# Designing a minibinder against Schistosoma replication termination factor 2

The target is replication termination factor 2 from Schistosoma, possibly a single domain of it.

Target sequence: MGGDGGSIPRRDDLVKPKKKQEVAEREAANMALWKHCALTQDPLRQPVVSCLLGRLYNKESVINKLLSKSNGDGFSDHIKKLRDVKELRLSSTSSDNQEPQVFYCPVTGLEMSGIYPFVYLWSCGCVFSRKALTEVSSNLCMLCGTSFSSDDIILINPQTKDEIEVAKTRLIKFQTASKGERVWCVLLILT

Starting binder sequence: DEEIRSTIMTIIMLLKMAIPRAEKLVDGDESEEERRNLIRTIRDNLRAIRTNIRLLRRLIRRAQ

Predicted structure:
Amino acid sequence: MGGDGGSIPRRDDLVKPKKKQEVAEREAANMALWKHCALTQDPLRQPVVSCLLGRLYNKESVINKLLSKSNGDGFSDHIKKLRDVKELRLSSTSSDNQEPQVFYCPVTGLEMSGIYPFVYLWSCGCVFSRKALTEVSSNLCMLCGTSFSSDDIILINPQTKDEIEVAKTRLIKFQTASKGERVWCVLLILT
Amino acid sequence: DEEIRSTIMTIIMLLKMAIPRAEKLVDGDESEEERRNLIRTIRDNLRAIRTNIRLLRRLIRRAQ
Repeated sequence: MGGDGGSIPRRDDLVKPKKKQEVAEREAANMALWKHCALTQDPLRQPVVSCLLGRLYNKESVINKLLSKSNGDGFSDHIKKLRDVKELRLSSTSSDNQEPQVFYCPVTGLEMSGIYPFVYLWSCGCVFSRKALTEVSSNLCMLCGTSFSSDDIILINPQTKDEIEVAKTRLIKFQTASKGERVWCVLLILT
Repeated sequence: DEEIRSTIMTIIMLLKMAIPRAEKLVDGDESEEERRNLIRTIRDNLRAIRTNIRLLRRLIRRAQ
């Protein structure tokens, strides 16, 4: 609870442009999500993987989490096996050892920086801007030709409450289907 | 049939991405960095077009 206890914040308007500072801070935090592994905060380096919630991870960080058997909690509990993440087929311009890799959409040329929405397909791992997907109504990946359904389209780093809820619903559906398939496979083996 | 239509539309969209970038290269007003980025994006578009043409050929053959 701040020190102002419900008073009108007119003084903030007069003393400094607080609204512009808050916008800049949110934009910087959003951009950081696109440059750093969500588990370790290390710069993203290929191979990069993503979960159904659209978070970005270094593949090595996910492997180390899985090997440590940690009950790391509240953030990545949905990642229990490597099949809970998908390796992304990213396009990169950089091989500079001193700079983080820069990723982009090979269709539109847009940089993957948090300014433009990006998606990947769970079916094949191909990544492109959402703009590229919306211009052609198709069930075939425009980069590799693999078929996909609307449930395979994963928004990277969703920001709005509605986007986050769609991602969570998809995750629950995936987890439920995975349990049913495992039971079915066991029953087939025993019979 | 629907897959054939979608593949053709994807090829058209990729061509629409590449053409303005090629026009910028003809104009010659860009910096060296901009030129390299344009060429890279055009090359990536052409590679994706080639993939879609191969897919289109397979889809047409399957429909026969």

All structures and outcomes here are computational predictions, not measurements.

## Mutant 1: S6Q

S6Q, in the binder's first helix, makes predicted binding much stronger. The model cannot place the starting design reliably, but Gln6 now lies against target Ser138 and hydrogen-bonds to the backbone of target Asn139. Glutamine probably reaches a loop that serine is too short to engage. This becomes the best design so far.

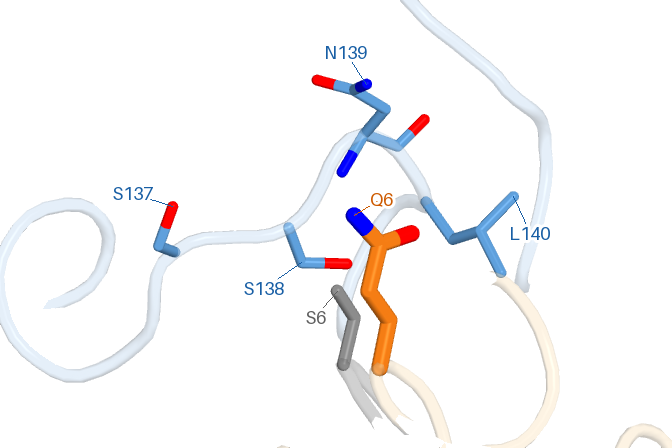
S6Q near target Ser138 and Asn139, with the old side chain gray, the new one orange and target residues blue. Dashes in these pictures mark polar contacts in a single prediction; the text counts only contacts that most of the models share.

## Mutant 2: Q6S, D44S

Q6S with D44S is expected to hurt greatly, and both are discarded. The binder no longer settles into a definite position. Reverting Gln6 undoes the previous gain, while Asp44, in the second helix, had contacted target Pro106 and hydrogen-bonded to target Tyr104. The reversion could explain the loss by itself, so the cost of D44S is unknown.

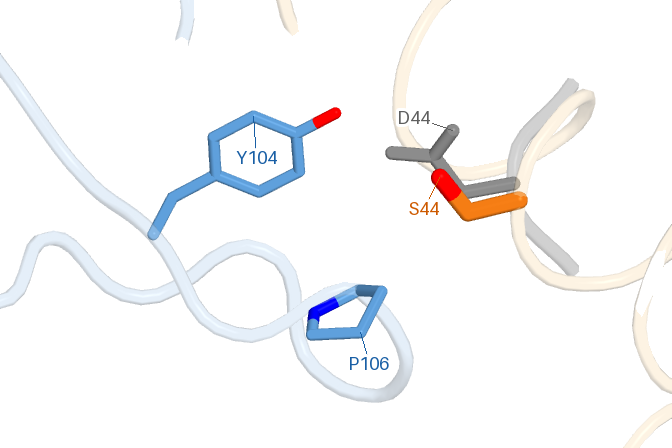
D44S beside target Tyr104 and Pro106.

## Mutant 3: M9H

With M9H, predicted binding is weaker. Met9 rests against target Val136, which histidine only grazes. Binder Met13 also loses contact with target Glu135, and binder Asp44 its packing against target Tyr104. A flexible, nonpolar chain seems to suit the valine better than a polar ring, and Met9 stays.

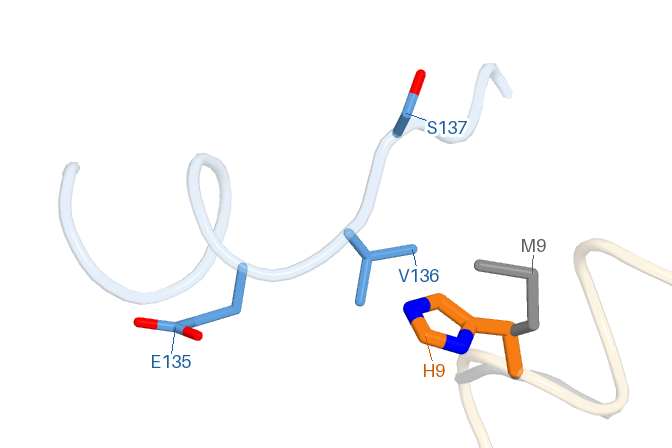
M9H near target Glu135, Val136 and Ser137.

## Mutant 4: T41V, N45E

The mutant carrying T41V and N45E is expected to be a much weaker binder and is dropped. Its placement is uncertain. Previously, Thr41 skimmed the target loop from Pro106 to Gly109, and Asn45 hydrogen-bonded to the backbone of target Pro106 and Val107. Either edit could be responsible.

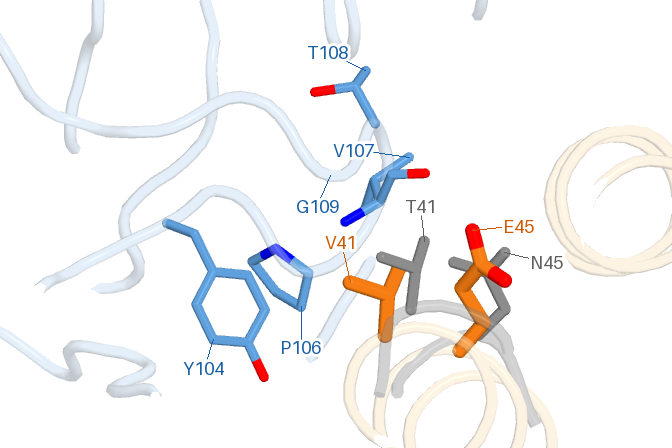
T41V and N45E along target Tyr104 and Pro106 to Gly109.

## Mutant 5: T7I, M13V, N45Y

Together, T7I, M13V and N45Y weaken predicted binding sharply, leaving no dependable model of the complex. Thr7 had only brushed target Leu140, but Met13 lay against target Val107, Glu135 and Val136. Valine may lack that reach, and tyrosine may be too bulky to replace Asn45 against the target backbone. These effects cannot be separated, and no edit is kept.

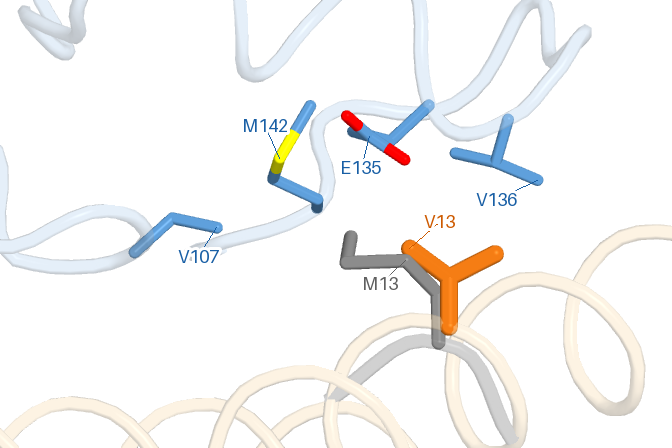
M13V, overlaid on the earlier design's pose, near target Val107, Glu135 and Val136.

## Mutant 6: T10V

T10V makes the design far less likely to bind, by the model. Both side chains contact target Met142, so the contacts do not explain the loss. Because the two are nearly the same shape, threonine's hydroxyl may matter. Thr10 is retained.

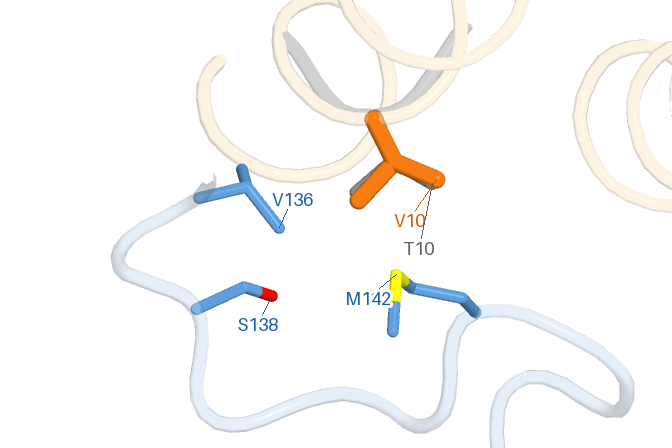
T10V near target Val136, Ser138 and Met142.

## Mutant 7: R21N, R40A, T41H

R21N, R40A and T41H are together expected to hurt, and are set aside. His41 gains contact with target Thr108 and Gly109. However, the binder loses Arg21's hydrogen bond to the target Thr108 backbone and Arg40's contacts with target Thr93 and Tyr104. Shortening both arginines plausibly costs more than the histidine returns.

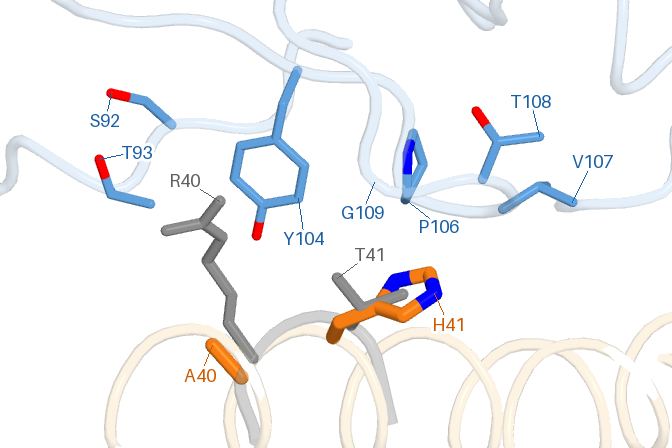
T41H and R40A near target Thr93, Tyr104, Thr108 and Gly109.

## Mutant 8: N45D

N45D alone makes predicted binding much weaker, and the model can no longer position the binder with confidence. Aspartate matches asparagine in size, but is charged and lacks its side-chain hydrogen-bond donor. The target backbone at Pro106 and Val107 therefore seems to need a compact, neutral amide, consistent with the glutamate and tyrosine mutants. Asn45 stays.

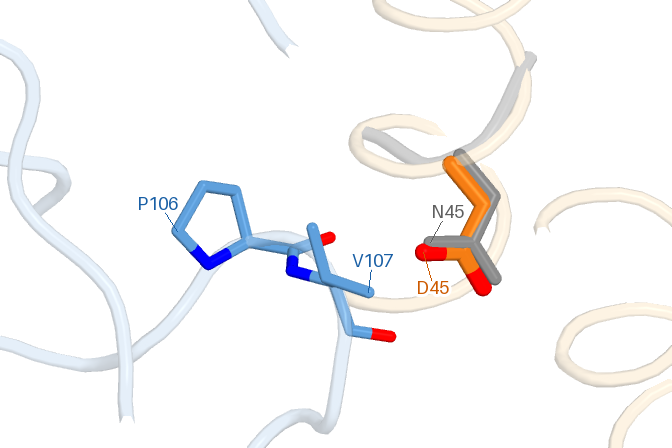
N45D, overlaid on the earlier design's pose, beside target Pro106 and Val107.

## Mutant 9: T41V

On its own, T41V is expected to help, giving a new best design so far. Where threonine only skimmed the loop, Val41 sits against target Tyr104 and Gly109. Replacing a hydroxyl with a methyl probably suits the aromatic ring. This result also points to N45E as the damaging edit in mutant 4.

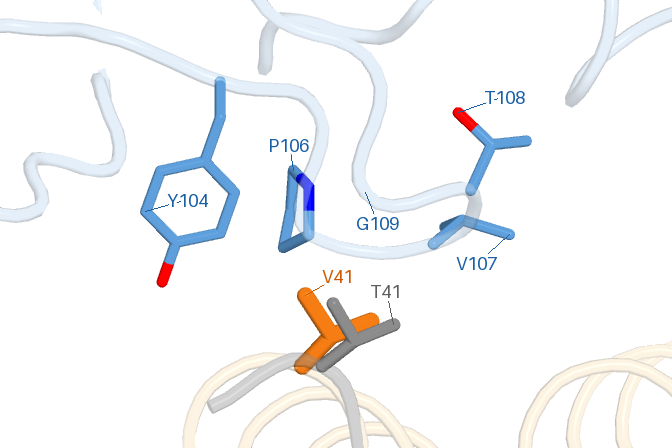
T41V beside target Tyr104 and Pro106 to Gly109.

## Mutant 10: T7V, N37H

T7V with N37H strengthens predicted binding, and both are carried forward. Position 7 remains in glancing contact with target Leu140. Asn37 hardly reached target Thr93, whereas His37 meets target Tyr104 and hydrogen-bonds to the backbone of target Gly109. A ring that can both pack and bond is the likelier contributor, though neither edit is tested alone.

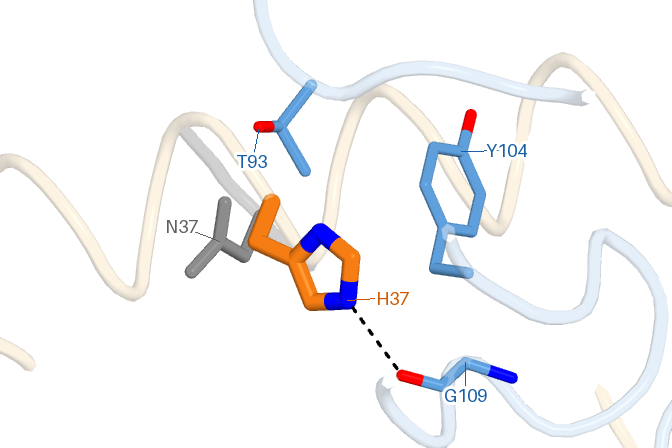
N37H near target Thr93, Tyr104 and Gly109.

## Mutant 11: M17R, H37L

After M17R and H37L, predicted binding is far weaker, so neither is kept. Met17 contacted target Glu135. Arg17 forms a salt bridge with it and reaches target Val107 and Thr108, but also approaches the positive charge of target Lys131. Leu37 retains contact with target Tyr104 without the backbone hydrogen bond, and binder Met13 shifts from target Glu135 to Val136. Repulsion, the missing bond or both may outweigh the salt bridge.

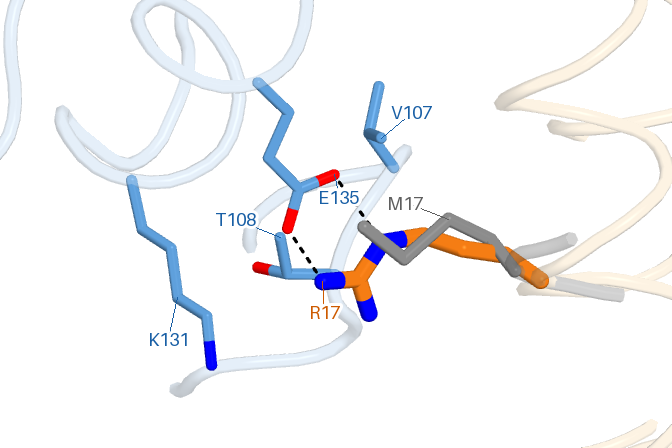
M17R among target Val107, Thr108, Lys131 and Glu135.

## Mutant 12: R5I, P20A

R5I and P20A leave predicted binding about the same. Neither position engages the target consistently, before or after. Binder Met17 gains contact with target Val107 to no evident benefit, and the best design so far stands.

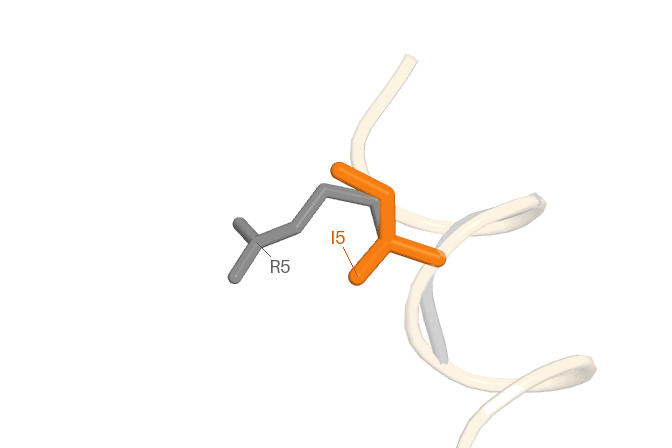
R5I, with no target residue near enough to draw.

## Mutant 13: M17N, R21S, N45L

Combining M17N, R21S and N45L is expected to give a much weaker binder, and the set is rejected. No reliable complex emerges. The edits replace the side chains that contacted target Glu135 and bonded to the target backbone from Pro106 to Thr108. Given mutant 8, losing the Asn45 amide may be enough.

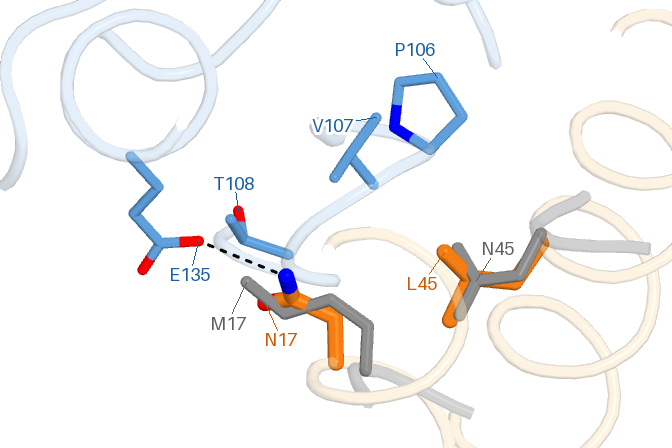
M17N and N45L near target Pro106, Val107, Thr108 and Glu135.

## Mutant 14: I39K

I39K makes little difference to predicted binding and is not adopted. Neither side chain at this second-helix position holds a target contact, which probably explains why the charge is tolerated.

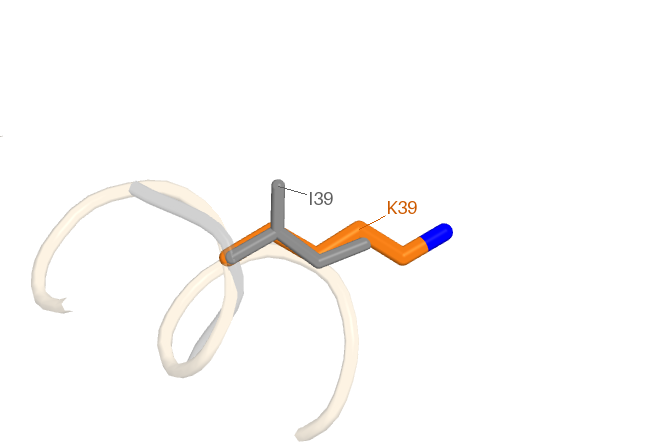
I39K, with no target residue within drawing range.

## Mutant 15: K16R

K16R is expected neither to help nor to hurt. It preserves the positive charge at a first-helix position where neither residue makes lasting contact with the target. Lys16 remains.

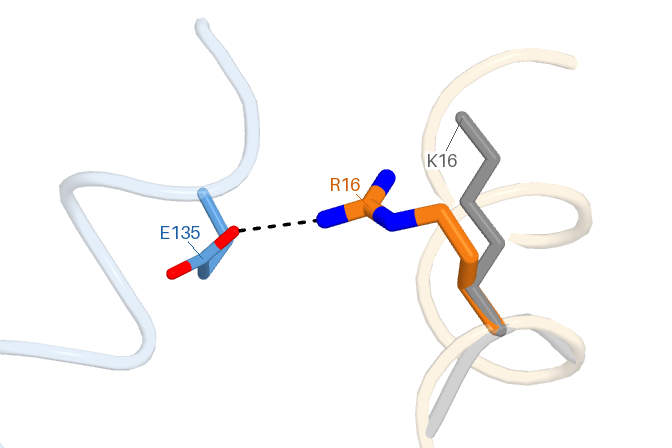
K16R with target Glu135.

## Mutant 16: L14H, R21F, D29K

With L14H, R21F and D29K, the design is more likely to bind, by the model, and all three are kept. Leu14 lay against target Val107, while His14 hydrogen-bonds to the backbone of target Met142. Phe21 trades arginine's backbone bond for packing against target Thr108. Position 29, in the binder's loop, stays out of the interface.

Binder Met13 also gains contact with target Val136 and Met142, and binder Met17 with target Val107. The first helix may fit more snugly, but no single edit can take the credit.

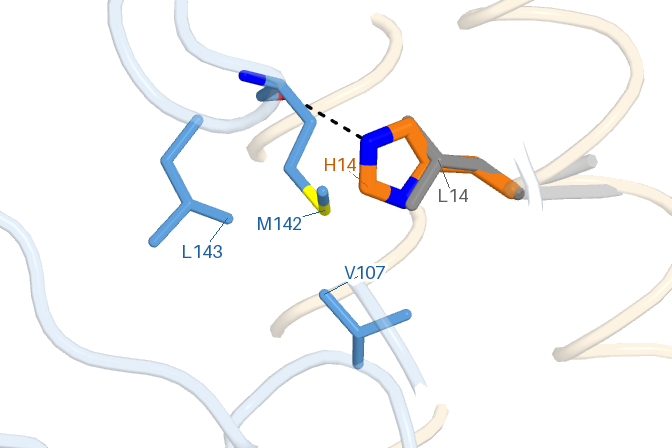
L14H near target Val107, Met142 and Leu143.

## Mutant 17: R5I, M17W, D27A

R5I, M17W and D27A greatly weaken predicted binding and are discarded. The binder's placement becomes uncertain. Arg5 and Asp27 had no stable target contacts, and R5I was tolerated in mutant 12. Suspicion thus falls on tryptophan, which may not fit where Met17 nestled among target Val107, Thr108 and Glu135.

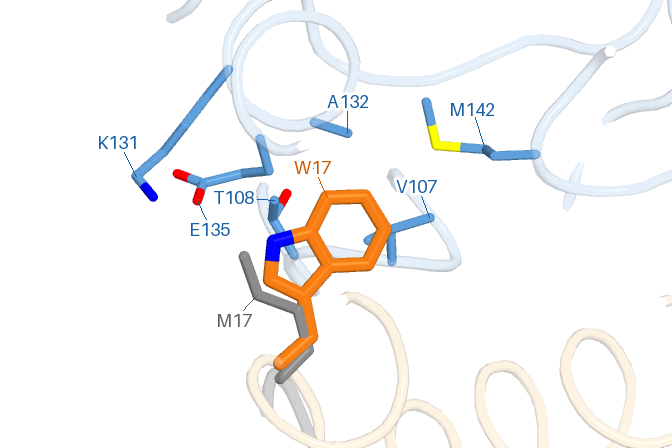
M17W, overlaid on the earlier design's pose, near target Val107, Thr108, Lys131 and Glu135.

## The final design

Mutant 16 is the best overall, with much stronger predicted binding than the start and a confidently modelled interface. It carries S6Q, T7V, L14H, R21F, D29K, N37H and T41V.

Final sequence: DEEIRQVIMTIIMHLKMAIPFAEKLVDGKESEEERRHLIRVIRDNLRAIRTNIRLLRRLIRRAQ

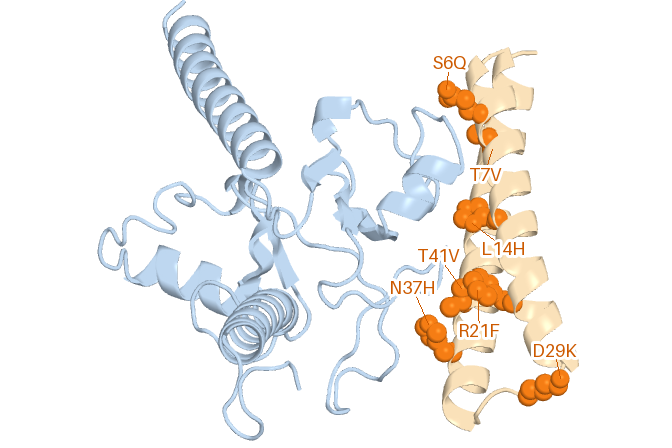
The final complex, with the target pale blue, the binder pale orange and side chains that differ from the start as orange spheres.

## What this target wants from a binder

The predictions favor two helices that combine close packing with hydrogen bonds to the backbone of the target's loops. On the first helix, single edits support a long amide at Gln6 for target Asn139, a flexible nonpolar chain at Met9 for target Val136, and threonine at position 10 beside target Met142. Combined edits suggest, less firmly, methionines at 13 and 17 between target Val107 and Glu135, with a hydrogen-bonding His14 and an aromatic Phe21.

On the second helix, the predictions favor the neutral amide of Asn45 against the backbone of target Pro106 and Val107, and the small, nonpolar Val41 against target Tyr104. Binder His37, Arg40 and Asp44 also surround that tyrosine, although their separate contributions are untested.

The clearest changes to avoid are replacing Asn45, shortening Gln6 to serine, and placing valine at 10 or histidine at 9. Bulk or positive charge at binder position 17 is also suspect, while edits confined to positions without target contacts bring no predicted gain.